# Substitutions in a minibinder against a tail fiber assembly protein

The target is a tail fiber assembly protein from Enterobacteriaceae.

Target sequence: MKCALIKNNQVMNIIEIDEGGINEFTGGQLILIPEDEVVDIGFSVDGDAFIPPPIPELTDDEIKQLNESKRKEKVAIAANYISKNSLDSKLMLGMLSDEDKRKHAQIITYIDDLNSMNWVPFQM

Starting binder sequence: QSNSLMDLLMINALNEFKIQLLEQMDYIRRQARKAGRPGGALTKEQREQYEMAKRILRSVKEQIKILQ

The two are predicted to dock like this:
């Protein structure tokens, strides 16, 4: 059976324990988690109910930084694709098929599009 | 035929970017409607951002097709 370890009305851990272990547990307050209920670390307890944490609210600057980080990650994935498949070297040596030349050009276009995109401050 | 981890990472990144572009286009339209202009008209800046996202979305859809 699964139990939530509670501190300050918050779920600190999820412990799998049997009935005998529950009675002997001295590490804090345990609440039994019903089999059909989804509970994770960070949930709050309000009476008998487990409350999920609120969705974090970000400032415009934090949203901009998050979007810039996501852009950099996507550029890095695309750059790594080019590097790991040796696309630049193979193009220079005439080793790419017409299909692979088209793929290479589209990846370059994608990187340019990522870098030119002006994101409005919008959090999903 | 190489369904490499690199191909999967690229396709996943492209799909995420596609979703972001769609969400930005929708956000721009919603902001224009909130402004109360007749017919939900976009400002010049909003239209430029919308059309850029739309052009890039078209390119991203083509790239996904090529990698699949």
């Amino acid at each position: 059976m699964k139990c939530a370890l509670i501190k300050n009305n918050q779920v600190m851990n999820i412990i799998e324990i049997d009935e005998g272990g529950i009675n002997e547990f001295t590490g804090g307050q345990l609440i039994l988690i019903p089999e059909d209920e989804v509970v994770d670390i960070g949930f709050s307890v309000d009476g008998d109910a487990f409350i999920p944490p609120p969705i974090p609210e970000l400032t415009d600057d934090e949203i901009k930084q998050l979007n810039e980080s996501k852009r950099k990650e996507k550029v890095a994935i695309a750059a790594n694709y080019i590097s790991k498949n040796s696309l630049d070297s193979k193009l220079m040596l005439g080793m790419l098929s017409d299909e692979d030349k088209r793929k290479h050009a589209q990846i370059i276009t994608y990187i340019d599009d990522l870098n030119s995109m002006n994101w409005v401050p919008f959090q999903m | 035929q190489s369904n490499s981890l690199m191909d999967l990472l690229m396709i996943n990144a492209l799909n995420e970017f596609k979703i972001q572009l769609l969400e930005q286009m929708d956000y721009i339209r919603r902001q224009a409607r909130k402004a109360g202009r007749p017919g939900g008209a976009l400002t010049k800046e909003q239209r430029e951002q919308y059309e850029m996202a739309k052009r890039i979305l078209r390119s991203v859809k083509e790239q996904i097709k090529i990698l699949q």

All structures and binding effects described here are computed predictions, and none is an experimental measurement.

## Mutant 1

The first mutant changes binder aspartate 7 to methionine, glutamate 16 to tyrosine and tyrosine 27 to isoleucine. It is predicted to bind far more weakly than the starting design, which remains the template, the best design so far. In the template, Asp7 hydrogen-bonds to target Tyr81, Glu16 forms a salt bridge with target Lys74, and Tyr27 lies against target Val120 and Phe122. The mutant cannot be placed reliably, perhaps because it sacrifices polar pairings and an aromatic surface along helix 1 all at once.

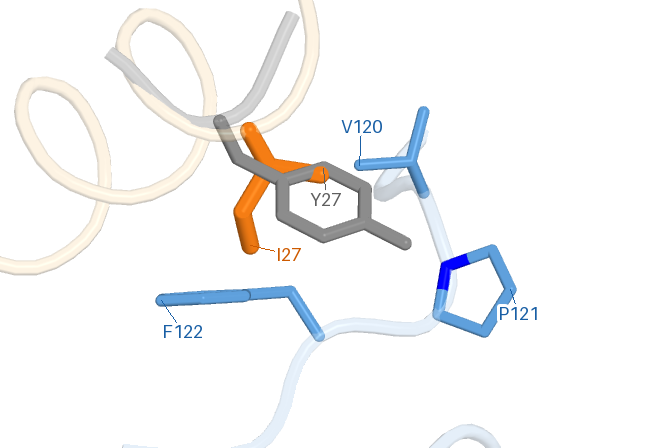
Tyrosine 27 to isoleucine, overlaid on the template pose, with the old side chain gray, the new one orange and target Val120, Pro121 and Phe122 blue. The close-ups each come from a single predicted structure, whose polar contacts are dashed; the discussion ignores those that don't recur across predictions.

## Mutant 2

For serine 59 to glutamine and glutamine 63 to alanine, the predicted outcome is a large gain of affinity. Both lie in binder helix 2. Position 59 trades a hydrogen bond to target Asp113 for packing against target Thr109, while position 63 keeps only a glancing contact with target Gln106. These contacts do not explain the gain, although both new residues generally favor helices more than those they replace. This mutant becomes the template.

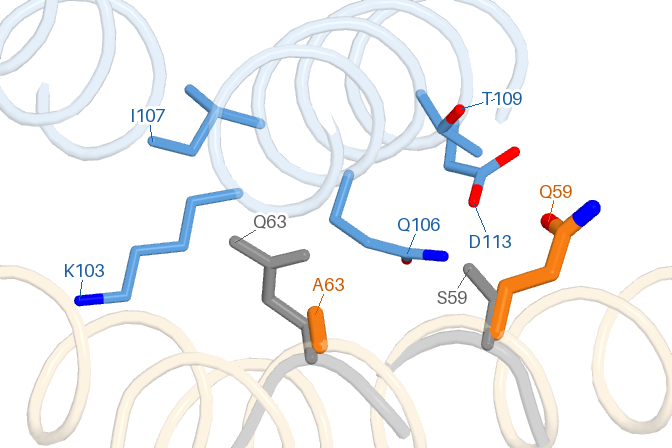
Serine 59 to glutamine and glutamine 63 to alanine, with target Gln106, Thr109 and Asp113.

## Mutant 3

After substitution of asparagine 3 to glutamine and methionine 10 to arginine, the binder is expected to show a large loss in affinity. Template Asn3 hydrogen-bonds to target Asn85, and binder Met10 nestles among target Ile77, Ala78, Tyr81, Ile107 and Tyr110. No dependable binding mode emerges. A charge probably suits this largely nonpolar patch poorly, though its effect is not isolated. The template is kept.

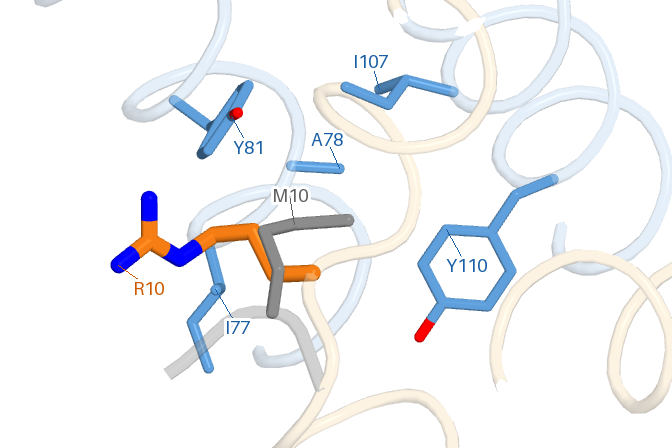
Methionine 10 to arginine, overlaid on the template pose, with target Ile77, Tyr81, Ile107 and Tyr110.

## Mutant 4

With arginine 30 to valine and isoleucine 56 to leucine, interaction with the target is predicted to be disfavored. Neither residue at binder position 30 makes a lasting contact. Leu56 preserves the packing against target Asp113 and also reaches target Met117, while binder Leu67 picks up target Tyr81. The added contacts leave the loss unexplained, and neither substitution is retained.

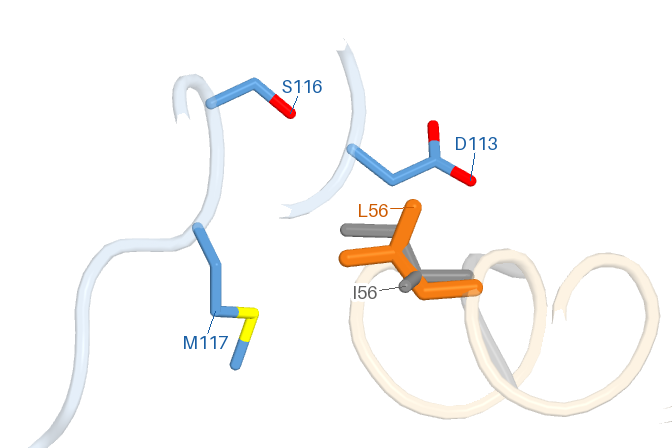
Isoleucine 56 to leucine, with target Asp113, Ser116 and Met117.

## Mutant 5

If the binder is given glutamine 20 to asparagine and leucine 67 to alanine, it is expected to bind much worse. Template Gln20 hydrogen-bonds to target Asn67 and rests on target Trp119, and binder Leu67 lies against target Lys103. Both replacements are shorter and may fail to reach these partners, but the modelled complex is too uncertain to tell. The template stands.

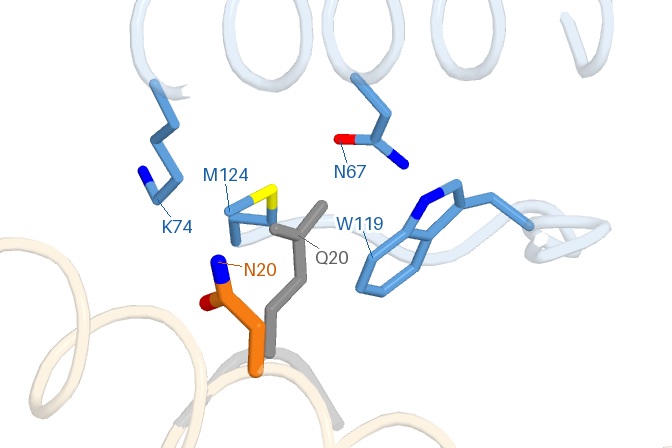
Glutamine 20 to asparagine, with target Asn67, Lys74 and Trp119.

## Mutant 6

This mutant combines aspartate 7 to threonine, leucine 14 to arginine and glutamine 20 to glutamate. It is predicted to bind far more weakly than the template and is set aside. Its orientation on the target is unresolved. Plausible costs include a charge where binder Leu14 met target Tyr110, and disruption of the hydrogen bonds from binder Asp7 and Gln20 to target Tyr81 and Asn67, respectively.

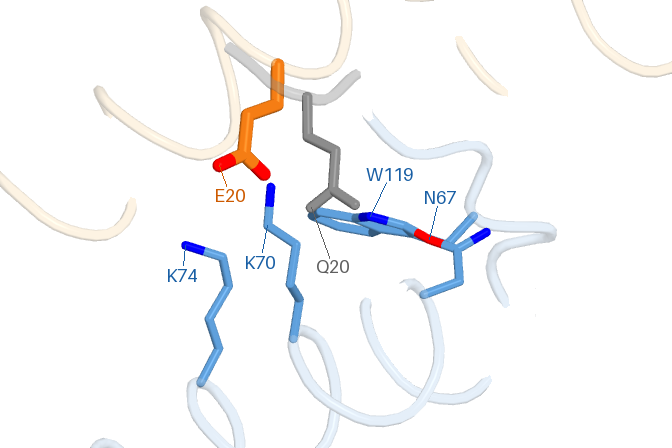
Glutamine 20 to glutamate, with target Asn67, Lys70, Lys74 and Trp119.

## Mutant 7

For methionine 10 to asparagine, alanine 13 to serine and glutamine 20 to glutamate, the predicted outcome is a loss of affinity. The binder shifts, and its Glu20 forms salt bridges with target Lys70 and Lys74. Neither Asn10 nor Ser13 holds a contact, and binder Met6 and Leu14 leave target Tyr81 and Tyr110, respectively. The salt bridges and new contacts from binder Ser4 and Leu5 apparently cannot replace the packing around position 10. The template is unchanged.

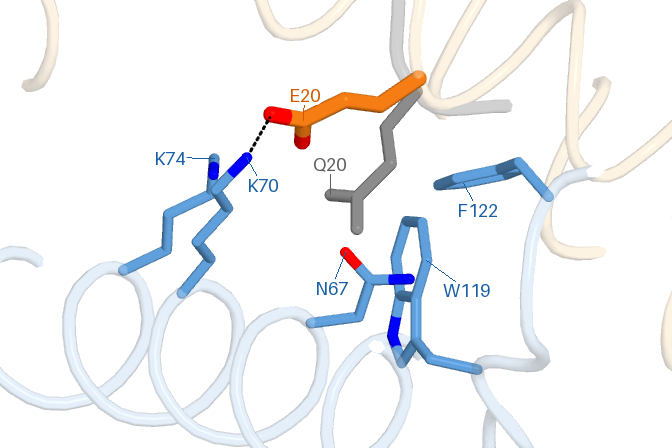
Glutamine 20 to glutamate, with target Lys70, Lys74, Trp119 and Phe122.

## Mutant 8

After substitution of tyrosine 27 to alanine, alanine 63 to leucine and leucine 67 to lysine, the binder shows a large computed loss in affinity. Ala27 still touches target Phe122 but gives up target Val120 and Pro121, including a hydrogen bond to the proline backbone. Binder Lys67 loses target Lys103, possibly through charge repulsion. These losses seem to outweigh the packing of Leu63 against target Gln106 and Ile107. Nothing is carried forward.

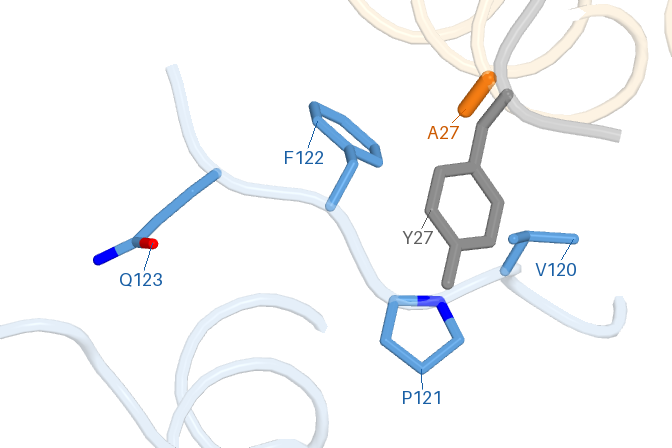
Tyrosine 27 to alanine, with target Val120, Pro121 and Phe122.

## Mutant 9

With asparagine 3 to isoleucine and glutamine 59 to phenylalanine, the modelled interaction is strongly disfavored. Binder Ile3 cannot reproduce the hydrogen bond to target Asn85. Phe59 meets target Thr109 just as glutamine did, so its ring finds no new partner. Either the lost bond or a poorly buried ring could contribute. The template is retained.

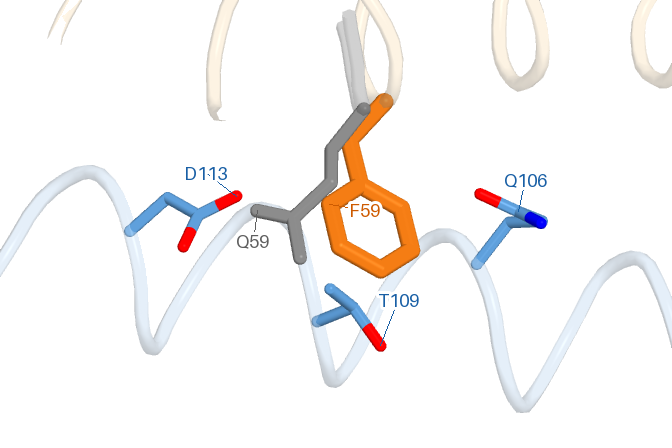
Glutamine 59 to phenylalanine, with target Gln106, Thr109 and Asp113.

## Mutant 10

If the binder receives leucine 21 to tyrosine and alanine 63 to histidine, it is predicted to bind much worse. In the template, Leu21 sits against target Met117 and Ala63 only grazes target Gln106. The larger, more polar rings may fit badly, but without a reliable complex neither can be singled out. Both are dropped.

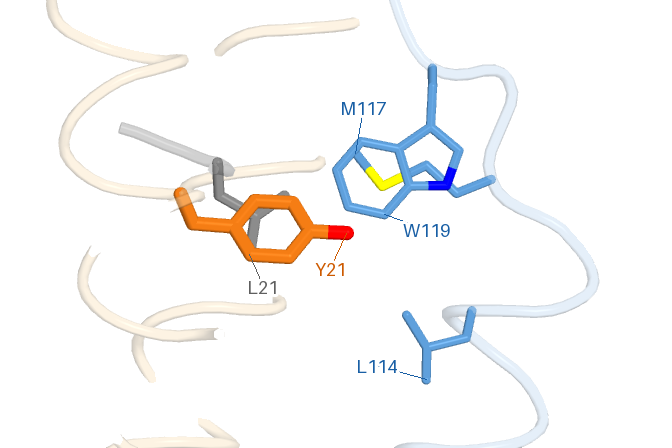
Leucine 21 to tyrosine, with target Leu114, Met117 and Trp119.

## Mutant 11

This mutant carries alanine 53 to valine and alanine 63 to leucine. It is predicted to bind about as strongly as the template, which stays in place. Val53, like alanine, only brushes target Met117, whereas Leu63 reaches target Gln106, Ile107 and Tyr110. Elsewhere, binder Leu67 gains target Tyr81, but binder Phe17 and Leu21 lose target Asp113 and Met117, respectively. Gains and losses may cancel, and the result suggests that Leu63 alone does not account for mutant 8.

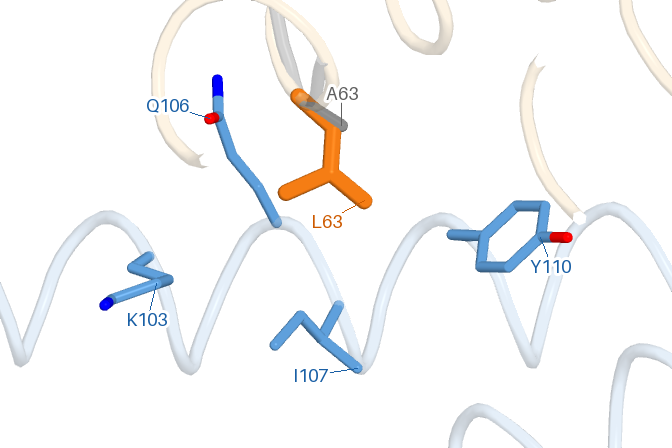
Alanine 63 to leucine, with the template overlaid on the new pose beside target Gln106, Ile107 and Tyr110.

## Mutant 12

For methionine 6 to leucine and alanine 13 to serine, the predicted outcome is a gain of affinity. Leu6 stays on target Tyr81 and exchanges target Asn80 for Lys84. Where alanine made only faint contact, Ser13 packs against target Ile77 and hydrogen-bonds to target Tyr110. Serine made no lasting contact in mutant 7, so it may depend on the pose that binder Met10 supports. The separate contributions are unknown, and both substitutions enter the template.

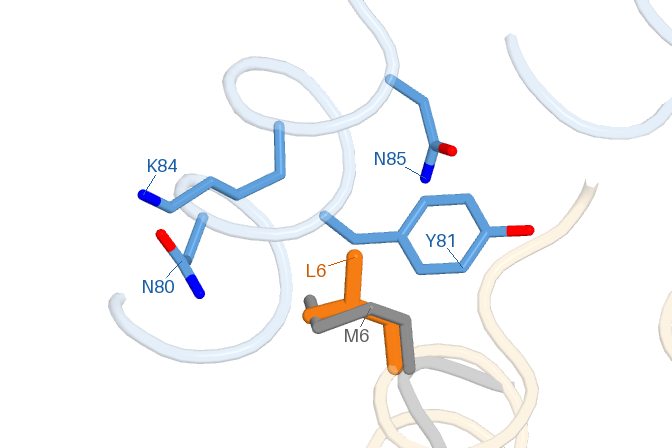
Methionine 6 to leucine, with target Asn80, Tyr81 and Lys84.

## Mutant 13

After substitution of leucine 21 to isoleucine, glutamine 46 to glutamate and alanine 53 to serine, the binder is expected to gain affinity. Locally, little changes: Ile21 still rests on target Met117, Ser53 skims it, and position 46 has no stable partner. Elsewhere, binder Phe17 gains target Met117, binder Glu23 gains target Met124, and binder Gln49 hydrogen-bonds to the backbone of target Asn118, while binder Gln24, Tyr27 and Met52 shed some contacts. The benefit may therefore be indirect. This mutant becomes the template.

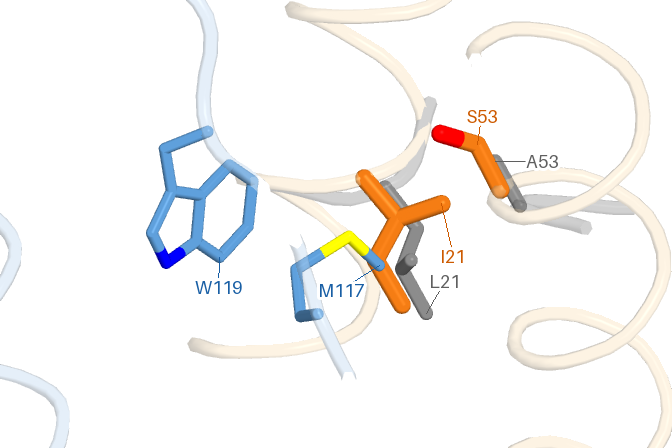
Leucine 21 to isoleucine and alanine 53 to serine, with target Met117 and Trp119.

## Mutant 14

With glutamine 20 to valine, glutamine 49 to alanine and leucine 67 to isoleucine, binding is predicted to be disfavored. Val20 keeps target Trp119 and Met124, and Ile67 keeps target Ile107 but not Lys103. Ala49 loses the hydrogen bond to the backbone of target Asn118, and binder Gln24 loses its bond to that of target Val120. A looser hold on this target loop is a plausible cause. The template is kept.

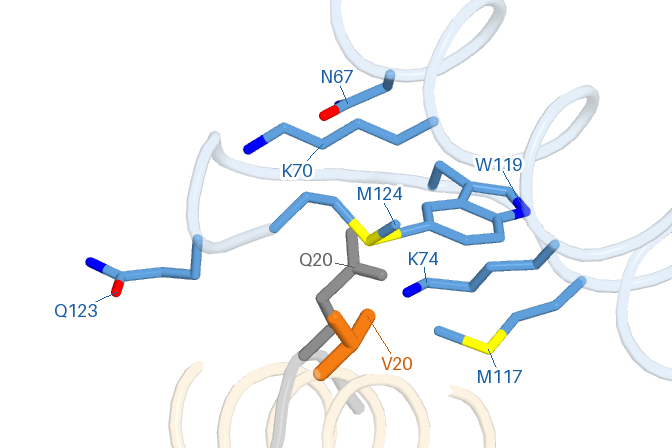
Glutamine 20 to valine, with target Lys74, Trp119 and Met124.

## Mutant 15

If the binder is given glutamine 24 to isoleucine, tyrosine 27 to tryptophan and serine 53 to isoleucine, it is expected to bind worse. Ile24 lacks the amide that hydrogen-bonded to the backbone of target Asn118 and Val120, and Trp27 does not maintain tyrosine's packing against target Val120 and Phe122. New contacts, including that of Ile53 with target Met117, apparently fail to compensate. The mutant is not adopted.

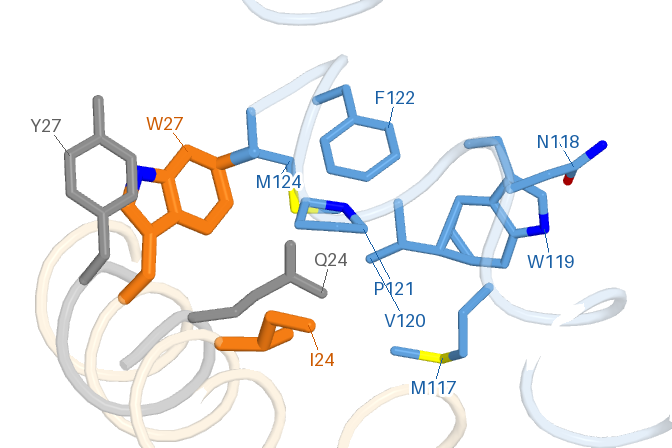
Glutamine 24 to isoleucine and tyrosine 27 to tryptophan, with target Asn118, Val120 and Phe122.

## Mutant 16

This mutant pairs methionine 10 to asparagine with leucine 14 to aspartate. It is predicted to bind far more weakly than the template and is discarded. No trustworthy pose is found. Both original side chains lie against target Tyr110, with Met10 also covering the neighboring nonpolar patch. Burying an amide and a carboxylate there probably costs hydration with little in return.

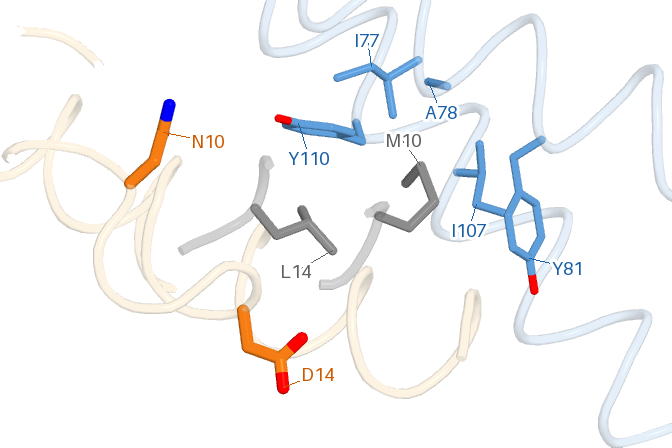
Methionine 10 to asparagine and leucine 14 to aspartate, overlaid on the template pose, with target Ile77, Tyr81 and Tyr110.

## Mutant 17

For leucine 14 to phenylalanine, phenylalanine 17 to isoleucine and glutamine 20 to valine, the predicted outcome is a large loss of affinity. Phe14 retains target Tyr110, but binder Ser13 no longer hydrogen-bonds to it. Ile17 keeps target Lys74, Tyr110 and Leu114 while losing Asp113, Met117 and Trp119. Binder Val20 moves from target Trp119 and Met124 to Asn67 and Lys70. The broad ring at position 17 may be needed to span the target's helix and loop, though it is not tested alone. The template stands.

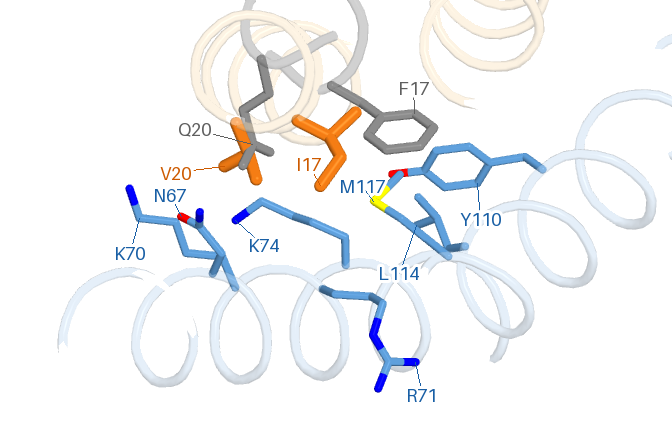
Phenylalanine 17 to isoleucine and glutamine 20 to valine, with target Asn67, Lys70, Tyr110 and Leu114.

## Mutant 18

After substitution of methionine 10 to asparagine and serine 53 to leucine, the binder shows a large computed loss in affinity and cannot be positioned with confidence. Template Ser53 hardly reaches target Met117, whereas binder Met10 is surrounded by target side chains. Every mutant with a polar or charged residue at position 10 fares worse, which points to that site, although each carries other substitutions too. The template is unchanged.

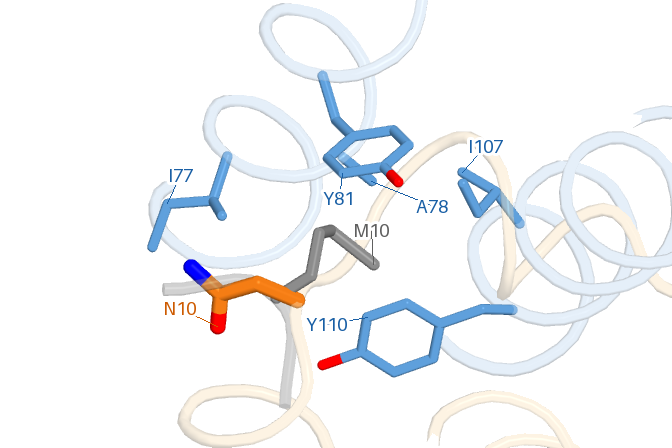
Methionine 10 to asparagine, overlaid on the template pose, with target Ile77, Ala78, Tyr81, Ile107 and Tyr110.

## Final design and target preferences

The best design is mutant 13, which has a confidently modelled interface and is predicted to bind far better than the starting design. It carries methionine 6 to leucine, alanine 13 to serine, leucine 21 to isoleucine, glutamine 46 to glutamate, alanine 53 to serine, serine 59 to glutamine and glutamine 63 to alanine.

Final binder sequence: QSNSLLDLLMINSLNEFKIQILEQMDYIRRQARKAGRPGGALTKEEREQYEMSKRILRQVKEAIKILQ

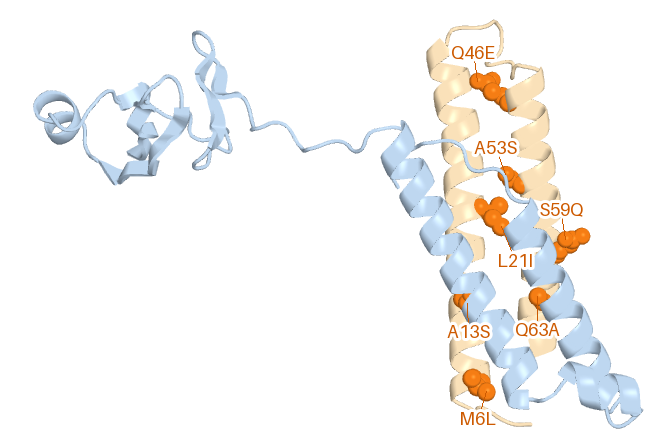
The final complex, with the target pale blue, the binder pale orange and side chains that differ from the start as orange spheres.

The predictions favor a nonpolar ridge on binder helix 1, formed by Leu6, Met10, Leu14, Phe17 and Ile21, that covers the target from Tyr81 across Tyr110 to Met117 and Trp119. Flexible methionine at position 10 and aromatic phenylalanine at 17 appear central. Beside the ridge, polar residues have specific partners: binder Asp7, Ser13 and Glu16 pair with target Tyr81, Tyr110 and Lys74, respectively.

At the target loop from Asn118 to Met124, the favored binder offers glutamines at 24 and 49 to hydrogen-bond with the backbone, and Gln20 and Tyr27 for packing. On helix 2, it presents glutamine at 59, alanine at 63 (leucine seems tolerated) and aliphatic side chains at 56, 66 and 67.

The predictions disfavor mutants that make positions 10 or 14 polar or charged, shrink 17, or replace Gln20, Gln24, Tyr27, Gln49 or Leu67, and extra contacts alone do not ensure a predicted gain. Because every mutant combines substitutions, these preferences for single positions remain inferences.